# Fitting an antibody to yeast SYT1

The surface this antibody covered on SYT1, an Arf guanine nucleotide exchange factor from Saccharomyces cerevisiae, was a patch of helices and loops where nonpolar side chains lay among charged and polar ones. Every structure and outcome below came from computational prediction, and no binding was measured.

The target sequence: SRRSSSIVNALSSFVNLRSSSLSSSRQQHLQQQQQLQQKLDVSLEDLPPVPAPEFSDSCKDFLIKLAPYGKFIGIILTEKDDEFKKNCLNYLLTNCFEFKNDPLDIALRKLLMFLELPKETQQIDRLIMAFSFAYYKAQKSYSKKKGIECPWSNADQVYFIAFSLLMLHTDYFNPNNKSKMTKHDFVDLVHNDKYSGGNEIPMAVLTYFYENVTAK

The starting antibody Fv: VH: QVQLQESGAGLVKPSETLSLTCGVAGGSFSGYLLSWIRQPPGKGLEWIGEIYHQGNASYNPSLKSRVTISVDTSKSQFSLKLSSVTAADTAVYYCARGHYDYWSGFRPFDSWGQGTLVTVSS VL: DIQMTQSPSILSASVGDRVTITCRASQSISSWLAWYQQKPGKAPTLVIYKASFLESGVPSRFSGTESGTEFTLTISSLQPDDFATYYCQQYTLWPLTFGQGTKLEIK

Predicted structure:
Amino acid sequence: SRRSSSIVNALSSFVNLRSSSLSSSRQQHLQQQQQLQQKLDVSLEDLPPVPAPEFSDSCKDFLIKLAPYGKFIGIILTEKDDEFKKNCLNYLLTNCFEFKNDPLDIALRKLLMFLELPKETQQIDRLIMAFSFAYYKAQKSYSKKKGIECPWSNADQVYFIAFSLLMLHTDYFNPNNKSKMTKHDFVDLVHNDKYSGGNEIPMAVLTYFYENVTAK
Amino acid sequence: QVQLQESGAGLVKPSETLSLTCGVAGGSFSGYLLSWIRQPPGKGLEWIGEIYHQGNASYNPSLKSRVTISVDTSKSQFSLKLSSVTAADTAVYYCARGHYDYWSGFRPFDSWGQGTLVTVSS
Amino acid sequence: DIQMTQSPSILSASVGDRVTITCRASQSISSWLAWYQQKPGKAPTLVIYKASFLESGVPSRFSGTESGTEFTLTISSLQPDDFATYYCQQYTLWPLTFGQGTKLEIK
């Protein structure tokens, strides 16, 4: 679809900019890394050391340097509580993803199709928080432009639901889980958190999310 | 232009099973909550239960032990079975659809069938 | 279960009158309340969803408001077609529950 093509085009644009800016030797190494990564499904530890940002780097400049790391960019930008990397993550999520027309479950799926989820809890938190802020901002801006009510009260509500959907997916598709979270369990989980506004979302909307996340 | 139509026997003997089918035409079946609601003559409305297109149902606790709702997406139909009926189950039975639109939210029961009277009598 | 209590049970009014029907939820349901109109021998039809949003094709003389757990359906100038029974219904949580109904009759 057009949205999938836009995300692919944005990522391809980063790769193309890298190629046009690099020497022949460096271009050859990057091409070899891309081919090997595609063929072998390599981990981050198998790639060259991540470059440090230079004093003069803009977020765009640094993201171009990170292009060879592909799906690992999210892990790299969330490794530490680092203001510059946080700004780069916000830049990426705002400029390379289009969330304005997406229900939250679809937007989260798009995010994780292109970025590998970190394993460390604090990195997951930083990624999902940045996603939720970018998502809410896009939804609020779009709804204001169209003169309609935004479906979300605030970014914290988006964050709570996004994290709840992630937990649901992990629980449901864990082969070691004998007793999977039911639709009623998920609704109870969301409704018991009064501080994030989850209890204001009707069970019909949460049913929609549950059914979409638990479908393959 | 979605259209819902109930069908099934209008007379059921006590202790037997009430069985109804609702045909859904003129719209998408996917992504909608499909419901059964009943209304005893001269009385109010009671939600029986709902089903999502993947077969995941929720039931009114007052009826849960006796009710089964199922869906056949290939025929655009969903059904109701209510076992061990008594005179208290005499009602007009409606099928209905809830519409979810992300921006405008969920509209419960925005489309209803015409209703079919089921009488429980010997 | 969330109990929905409507008042009045019967309302007598004349064409042109402004009428108000009230529905109270036994606990918070946020804005997830719908109003239905039902004429004798017919299925209910959706009038208002999300407490205050008018369903497509419903005349603008219908409006809905909310305050806490109290919800109100208002018809600003009754027309002959508006004499019917009205039901509120919450859709926050299972089981979905309806008010007992308000019969709006010609005076």

Residues are numbered sequentially along each chain, without an antibody numbering scheme. Each mutant was built on the best design so far, called the baseline, and compared with it.

Mutant 1. The heavy-chain F106->Y variant was predicted to bind the target better, and it became the baseline. This CDR-H3 residue rested against target A204 both before and after the mutation. Tyrosine kept the aromatic ring and added a hydroxyl, but no new interaction appeared, so the contacts did not explain the gain.

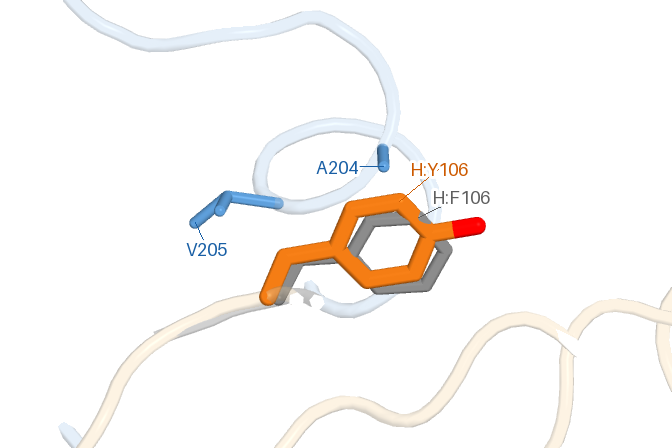
Heavy-chain F106->Y beside target A204 and V205, with the old side chain in gray, the new one in orange and target residues in blue. Each close-up shows one of several predicted models, with close polar atoms joined by dashes; a bond that most other predictions lack is treated as absent in the text.

Mutant 2. Following heavy-chain N56->L, predicted affinity fell sharply, and the baseline stayed as it was. In CDR-H2, the asparagine had lain against target E211 and hydrogen-bonded to it. With leucine, the antibody could not be placed reliably. A plausible reason was that a purely hydrocarbon side chain offered the glutamate no hydrogen bond.

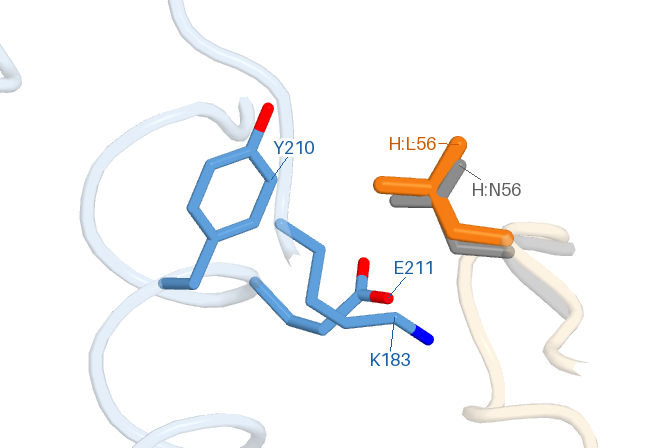
Heavy-chain N56->L with target K183, Y210 and E211.

Mutant 3. The antibody with heavy-chain N56->S was predicted to outbind the baseline, and the mutation was carried forward. Serine gave up asparagine's packing against target E211 but kept the hydrogen bond and added one to target K183. A small hydroxyl can both donate and accept, which probably suited a spot between a glutamate and a lysine.

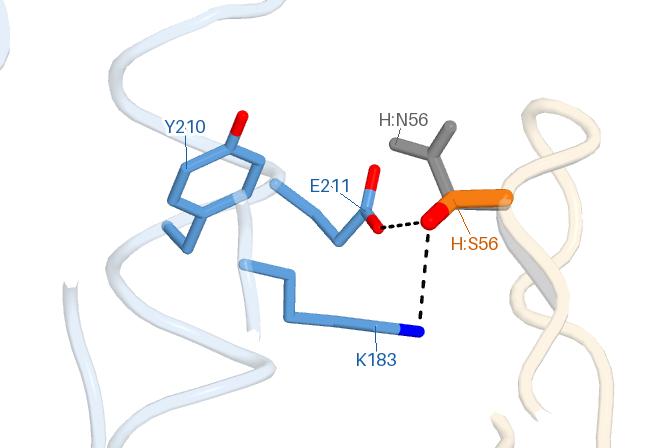
Heavy-chain N56->S with target K183, Y210 and E211.

Mutant 4. The light-chain W94->F change badly hurt predicted binding and was dropped. This CDR-L3 tryptophan had spread across target K183, H184, V187 and M203, all helical residues. The mutant gave no trustworthy binding arrangement. Although still aromatic, phenylalanine may have been too small to span the same patch.

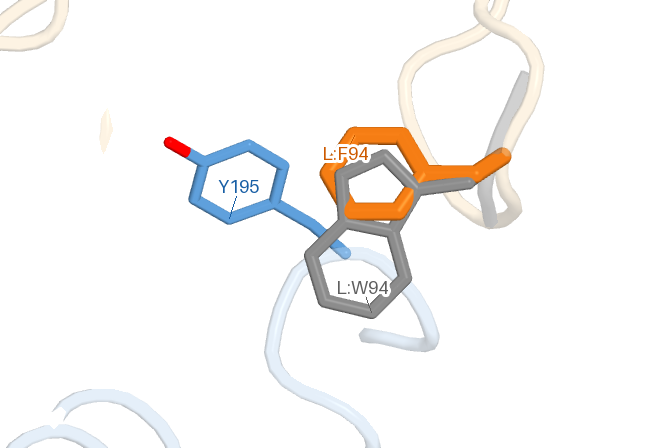
Light-chain W94->F with target Y195, the previous antibody overlaid on the new pose.

Mutant 5. When heavy-chain Q54->S and light-chain W94->F were introduced together, the modelled complex was much weaker, and neither was kept. The CDR-H2 glutamine had only grazed target E211, whereas the tryptophan had covered a broad patch. The new pose was too uncertain to read. Since light-chain W94->F had been costly alone, it likely accounted for the loss, and the serine did not rescue it.

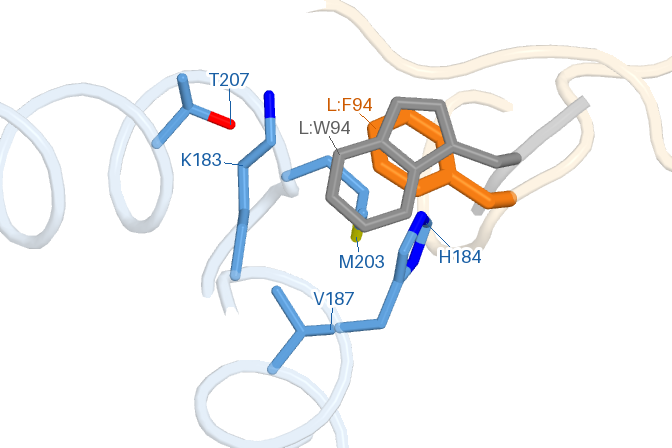
Light-chain W94->F with target K183, H184, V187, M203 and T207.

Mutant 6. Heavy-chain W103->N strongly destabilized the predicted complex and was rejected. The CDR-H3 tryptophan had nestled among target Q139, Y142, S143, I148 and P151, while asparagine reached only Y142 and I148. Next door, heavy-chain Y102 picked up contacts with target N101 and D102 but lost its hydrogen bonds to Y135 and Q139. Heavy-chain S56 also lost its bond to target K183. The large ring seemed both to fill its own site and to position its neighbour.

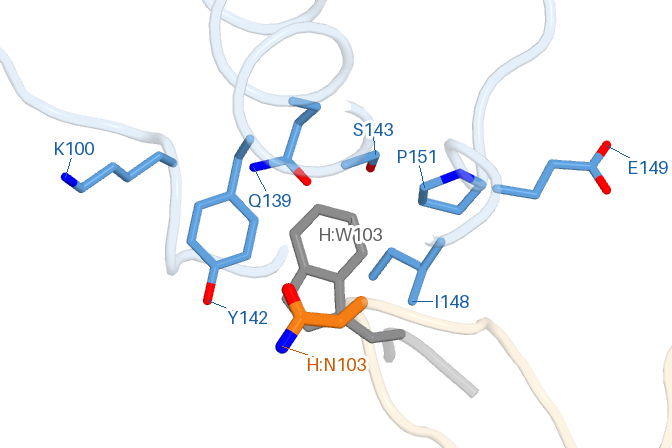
Heavy-chain W103->N with target residues including Q139, Y142, S143, I148 and P151.

Mutant 7. The variant with heavy-chain Q54->T and A57->T was computed to bind better and became the baseline. Both CDR-H2 positions had made only glancing contact, with target E211 and K183 respectively. Now heavy-chain T54 hydrogen-bonded to target E211, and the backbone of heavy-chain T57 bonded to target K183. Threonine's short, branched side chain may have helped settle the loop against these charges, though neither mutation was tested alone.

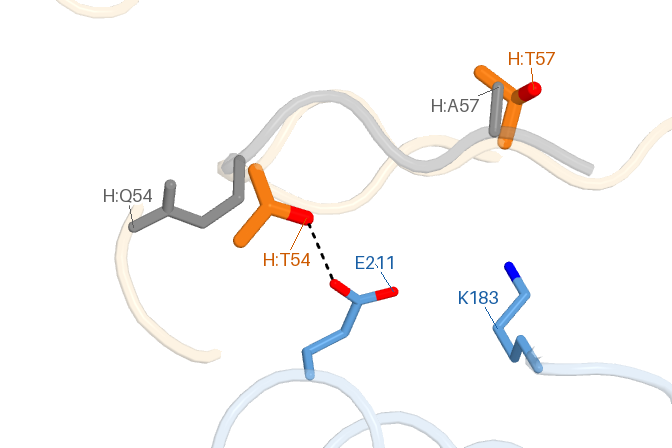
Heavy-chain Q54->T and A57->T with target K183 and E211.

Mutant 8. Following heavy-chain T54->K and W103->L, expected affinity dropped steeply, so the baseline held. Despite its complementary charge, lysine lost threonine's hydrogen bond to target E211 and merely brushed E211, N212 and A215. Leucine kept tryptophan's contacts with target Y142, S143 and I148 but missed Q139 and P151. Heavy-chain Y102 again lost its bonds to target Y135 and Q139, and new contacts elsewhere did not compensate. The echo of mutant 6 pointed to the missing tryptophan, although the lysine could have contributed.

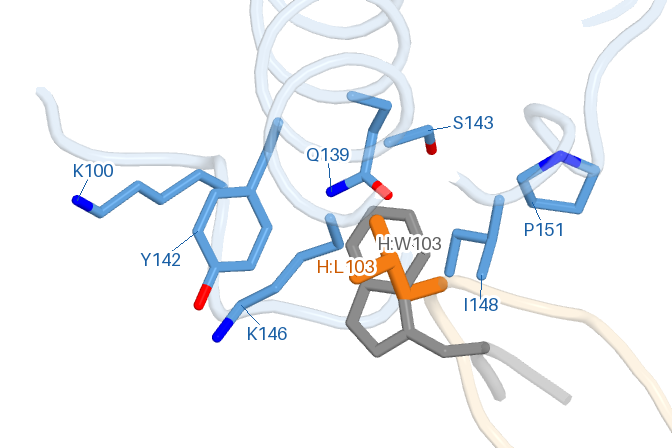
Heavy-chain W103->L with target residues including Q139, Y142, S143, I148 and P151.

Mutant 9. The antibody with heavy-chain L33->M, T54->N and W103->N fell far short of the baseline in predicted binding and was set aside. The CDR-H1 leucine had touched target A204, the threonine had bonded to target E211, and the tryptophan had filled the site around target Y142. No dependable pose emerged for their replacements. Heavy-chain W103->N was the likeliest cause, given its effect alone, which left the other mutations hard to judge.

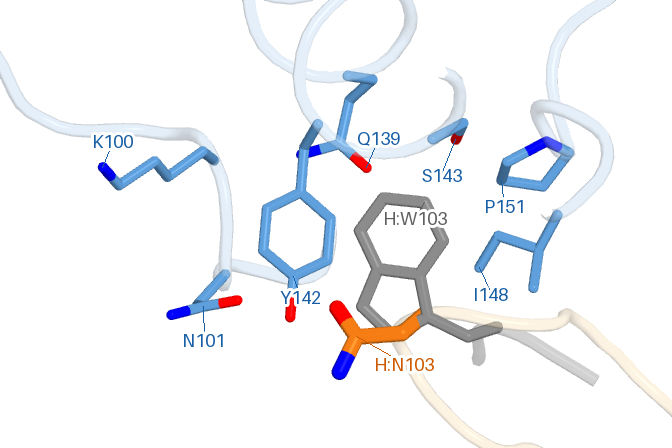
Heavy-chain W103->N with target residues including K100, N101, Q139, Y142 and I148.

Mutant 10. Combining heavy-chain L33->F with light-chain R50 in place of lysine (K50->R) and light-chain F53->Y greatly helped predicted binding, and all three joined the baseline. Phenylalanine kept leucine's contact with target A204 and extended to T207, a helical turn away. In CDR-L2, arginine preserved the salt bridge to target E149, and tyrosine's hydroxyl turned a faint touch on that glutamate into a hydrogen bond. Elsewhere, heavy-chain Y52 met target T207, heavy-chain Y106 met target P202, and the light-chain S28 backbone bonded to target N199, while heavy-chain W103 lost touch with target S143. Fuller packing and better pairing of the glutamate were both plausible contributors, but their shares could not be separated.

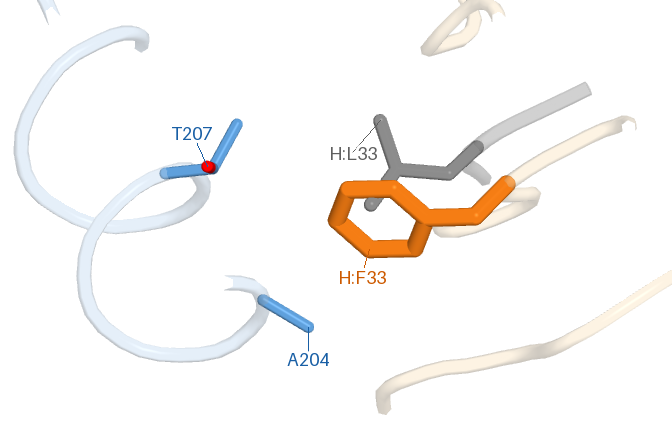
Heavy-chain L33->F with target A204 and T207.

Mutant 11. When heavy-chain Y106->K and light-chain R50->K were introduced, the computed complex was far weaker, and both were discarded. The tyrosine had covered target P202 and A204, and the arginine had paired with target E149. The mutant's placement was unreliable. Lysine had formed that salt bridge in earlier baselines, so suspicion fell more on swapping a ring for a charge over a nonpolar patch, though that change was not isolated.

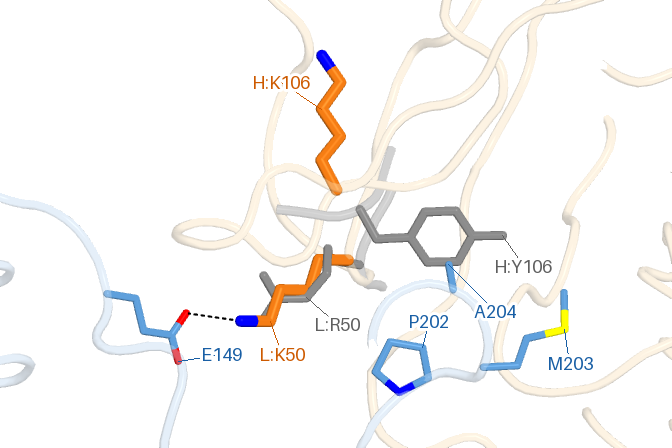
Heavy-chain Y106->K and light-chain R50->K with target E149, P202, M203 and A204.

Mutant 12. Light-chain L96->M left the predicted stability of the complex about unchanged and was not adopted. Both side chains leaned on target M203 from CDR-L3, suggesting that either nonpolar residue could serve. Heavy-chain W103 regained contact with target S143, while the light-chain S28 backbone lost its bond to target N199.

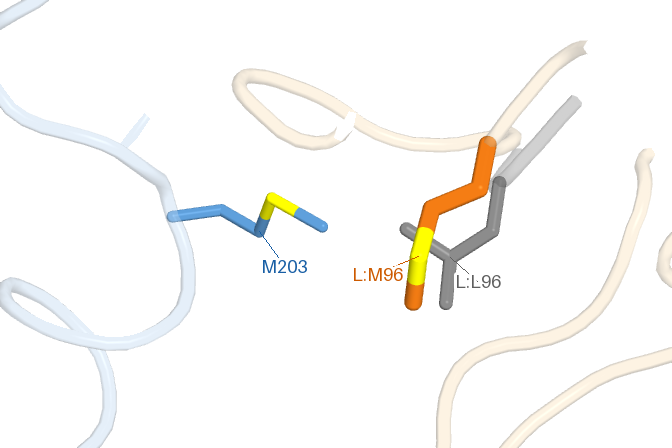
Light-chain L96->M with target M203.

Mutant 13. The variant with light-chain W32->F and T92->V was predicted to bind about as well, and the baseline was retained. In CDR-L1, phenylalanine still lay against target P202 but lacked tryptophan's hydrogen bond to the target E200 backbone. In CDR-L3, valine kept the bond to target M203, which ran between backbones and needed no side-chain hydroxyl. Heavy-chain Y106 gained contact with target M203, while light-chain S28 lost its backbone bond to target N199 and light-chain L93 left target H191. These changes were apparently minor or offset one another.

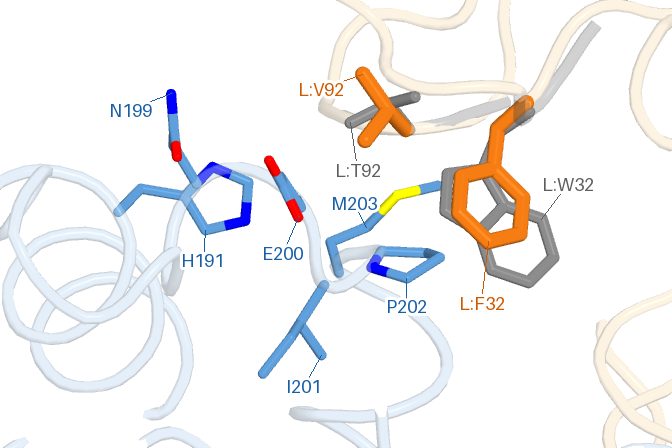
Light-chain W32->F and T92->V with target H191 and N199 through M203.

Mutant 14. Following heavy-chain Y102->A, modelled affinity decreased greatly, and the mutation was rejected. This CDR-H3 tyrosine had fitted against target P103, Q139, P151 and F209 while hydrogen-bonding to Y135, Q139 and W152. Alanine touched only target D102 and P103, and contacts shifted in CDR-H1 and CDR-H2 as well. Removing both ring and hydroxyl appeared to take away an anchor for the heavy chain.

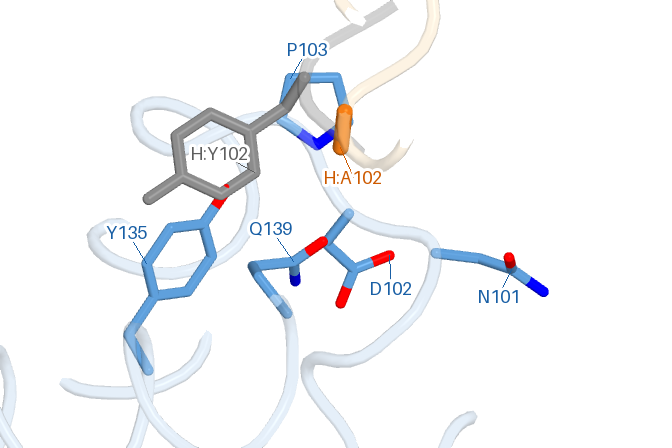
Heavy-chain Y102->A with target N101, D102, P103, Y135 and Q139, the previous antibody overlaid on the new pose.

Mutant 15. The antibody with heavy-chain S58->K and light-chain R50->K was predicted to underperform the baseline by a wide margin and was not kept. The CDR-H2 serine had hydrogen-bonded to target K183, and the arginine had formed a salt bridge with target E149. The mutant settled into no convincing pose. A long, positive side chain beside target K183 could have caused crowding and repulsion, but light-chain R50->K was never tested alone and might have shared the blame.

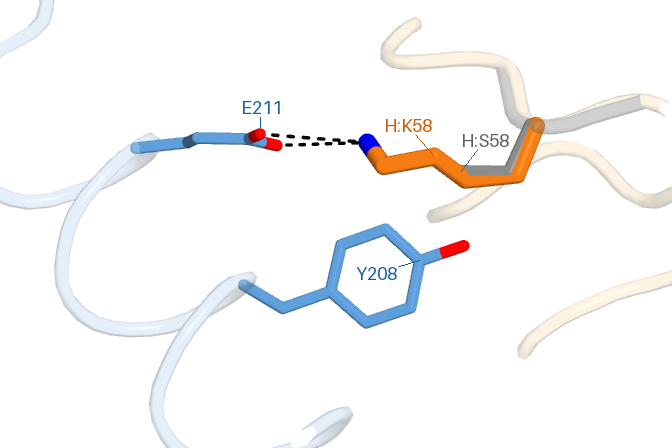
Heavy-chain S58->K with target Y208 and E211, the previous antibody overlaid on the new pose.

The best design overall was mutant 10, which had a confidently modelled interface and was predicted to bind far better than the start. It carried heavy-chain L33->F, Q54->T, N56->S, A57->T and F106->Y, plus light-chain K50->R and F53->Y.

Its sequence: VH: QVQLQESGAGLVKPSETLSLTCGVAGGSFSGYFLSWIRQPPGKGLEWIGEIYHTGSTSYNPSLKSRVTISVDTSKSQFSLKLSSVTAADTAVYYCARGHYDYWSGYRPFDSWGQGTLVTVSS VL: DIQMTQSPSILSASVGDRVTITCRASQSISSWLAWYQQKPGKAPTLVIYRASYLESGVPSRFSGTESGTEFTLTISSLQPDDFATYYCQQYTLWPLTFGQGTKLEIK

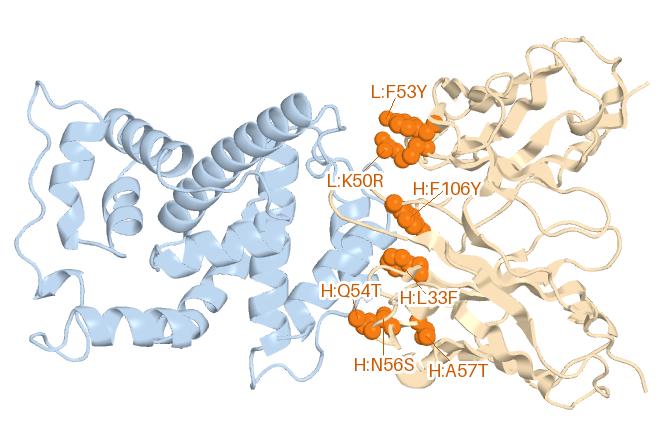
The whole final complex, with the target in pale blue, the antibody in pale orange and side chains that differ from the start as orange spheres.

Against this target, the predictions favored large aromatic anchors: heavy-chain Y102 bonding to target Y135, Q139 and W152, heavy-chain W103 against target Y142, I148 and P151, and light-chain W94 across target H184, V187 and M203. The best design also laid rings, heavy-chain F33 and Y106, around target A204. For target K183 and E211, the predictions favored small hydroxyl residues at heavy-chain 54 and 56 to 58, while light-chain R50 and Y53 together served target E149. Light-chain 96 tolerated a conservative swap, as did light-chain 32 and 92 as a pair.

The changes to avoid were shrinking any of the anchors and putting leucine at heavy-chain 56. Lysine at heavy-chain 54, 58 or 106 also looked unfavorable, with less certainty because each came with another mutation.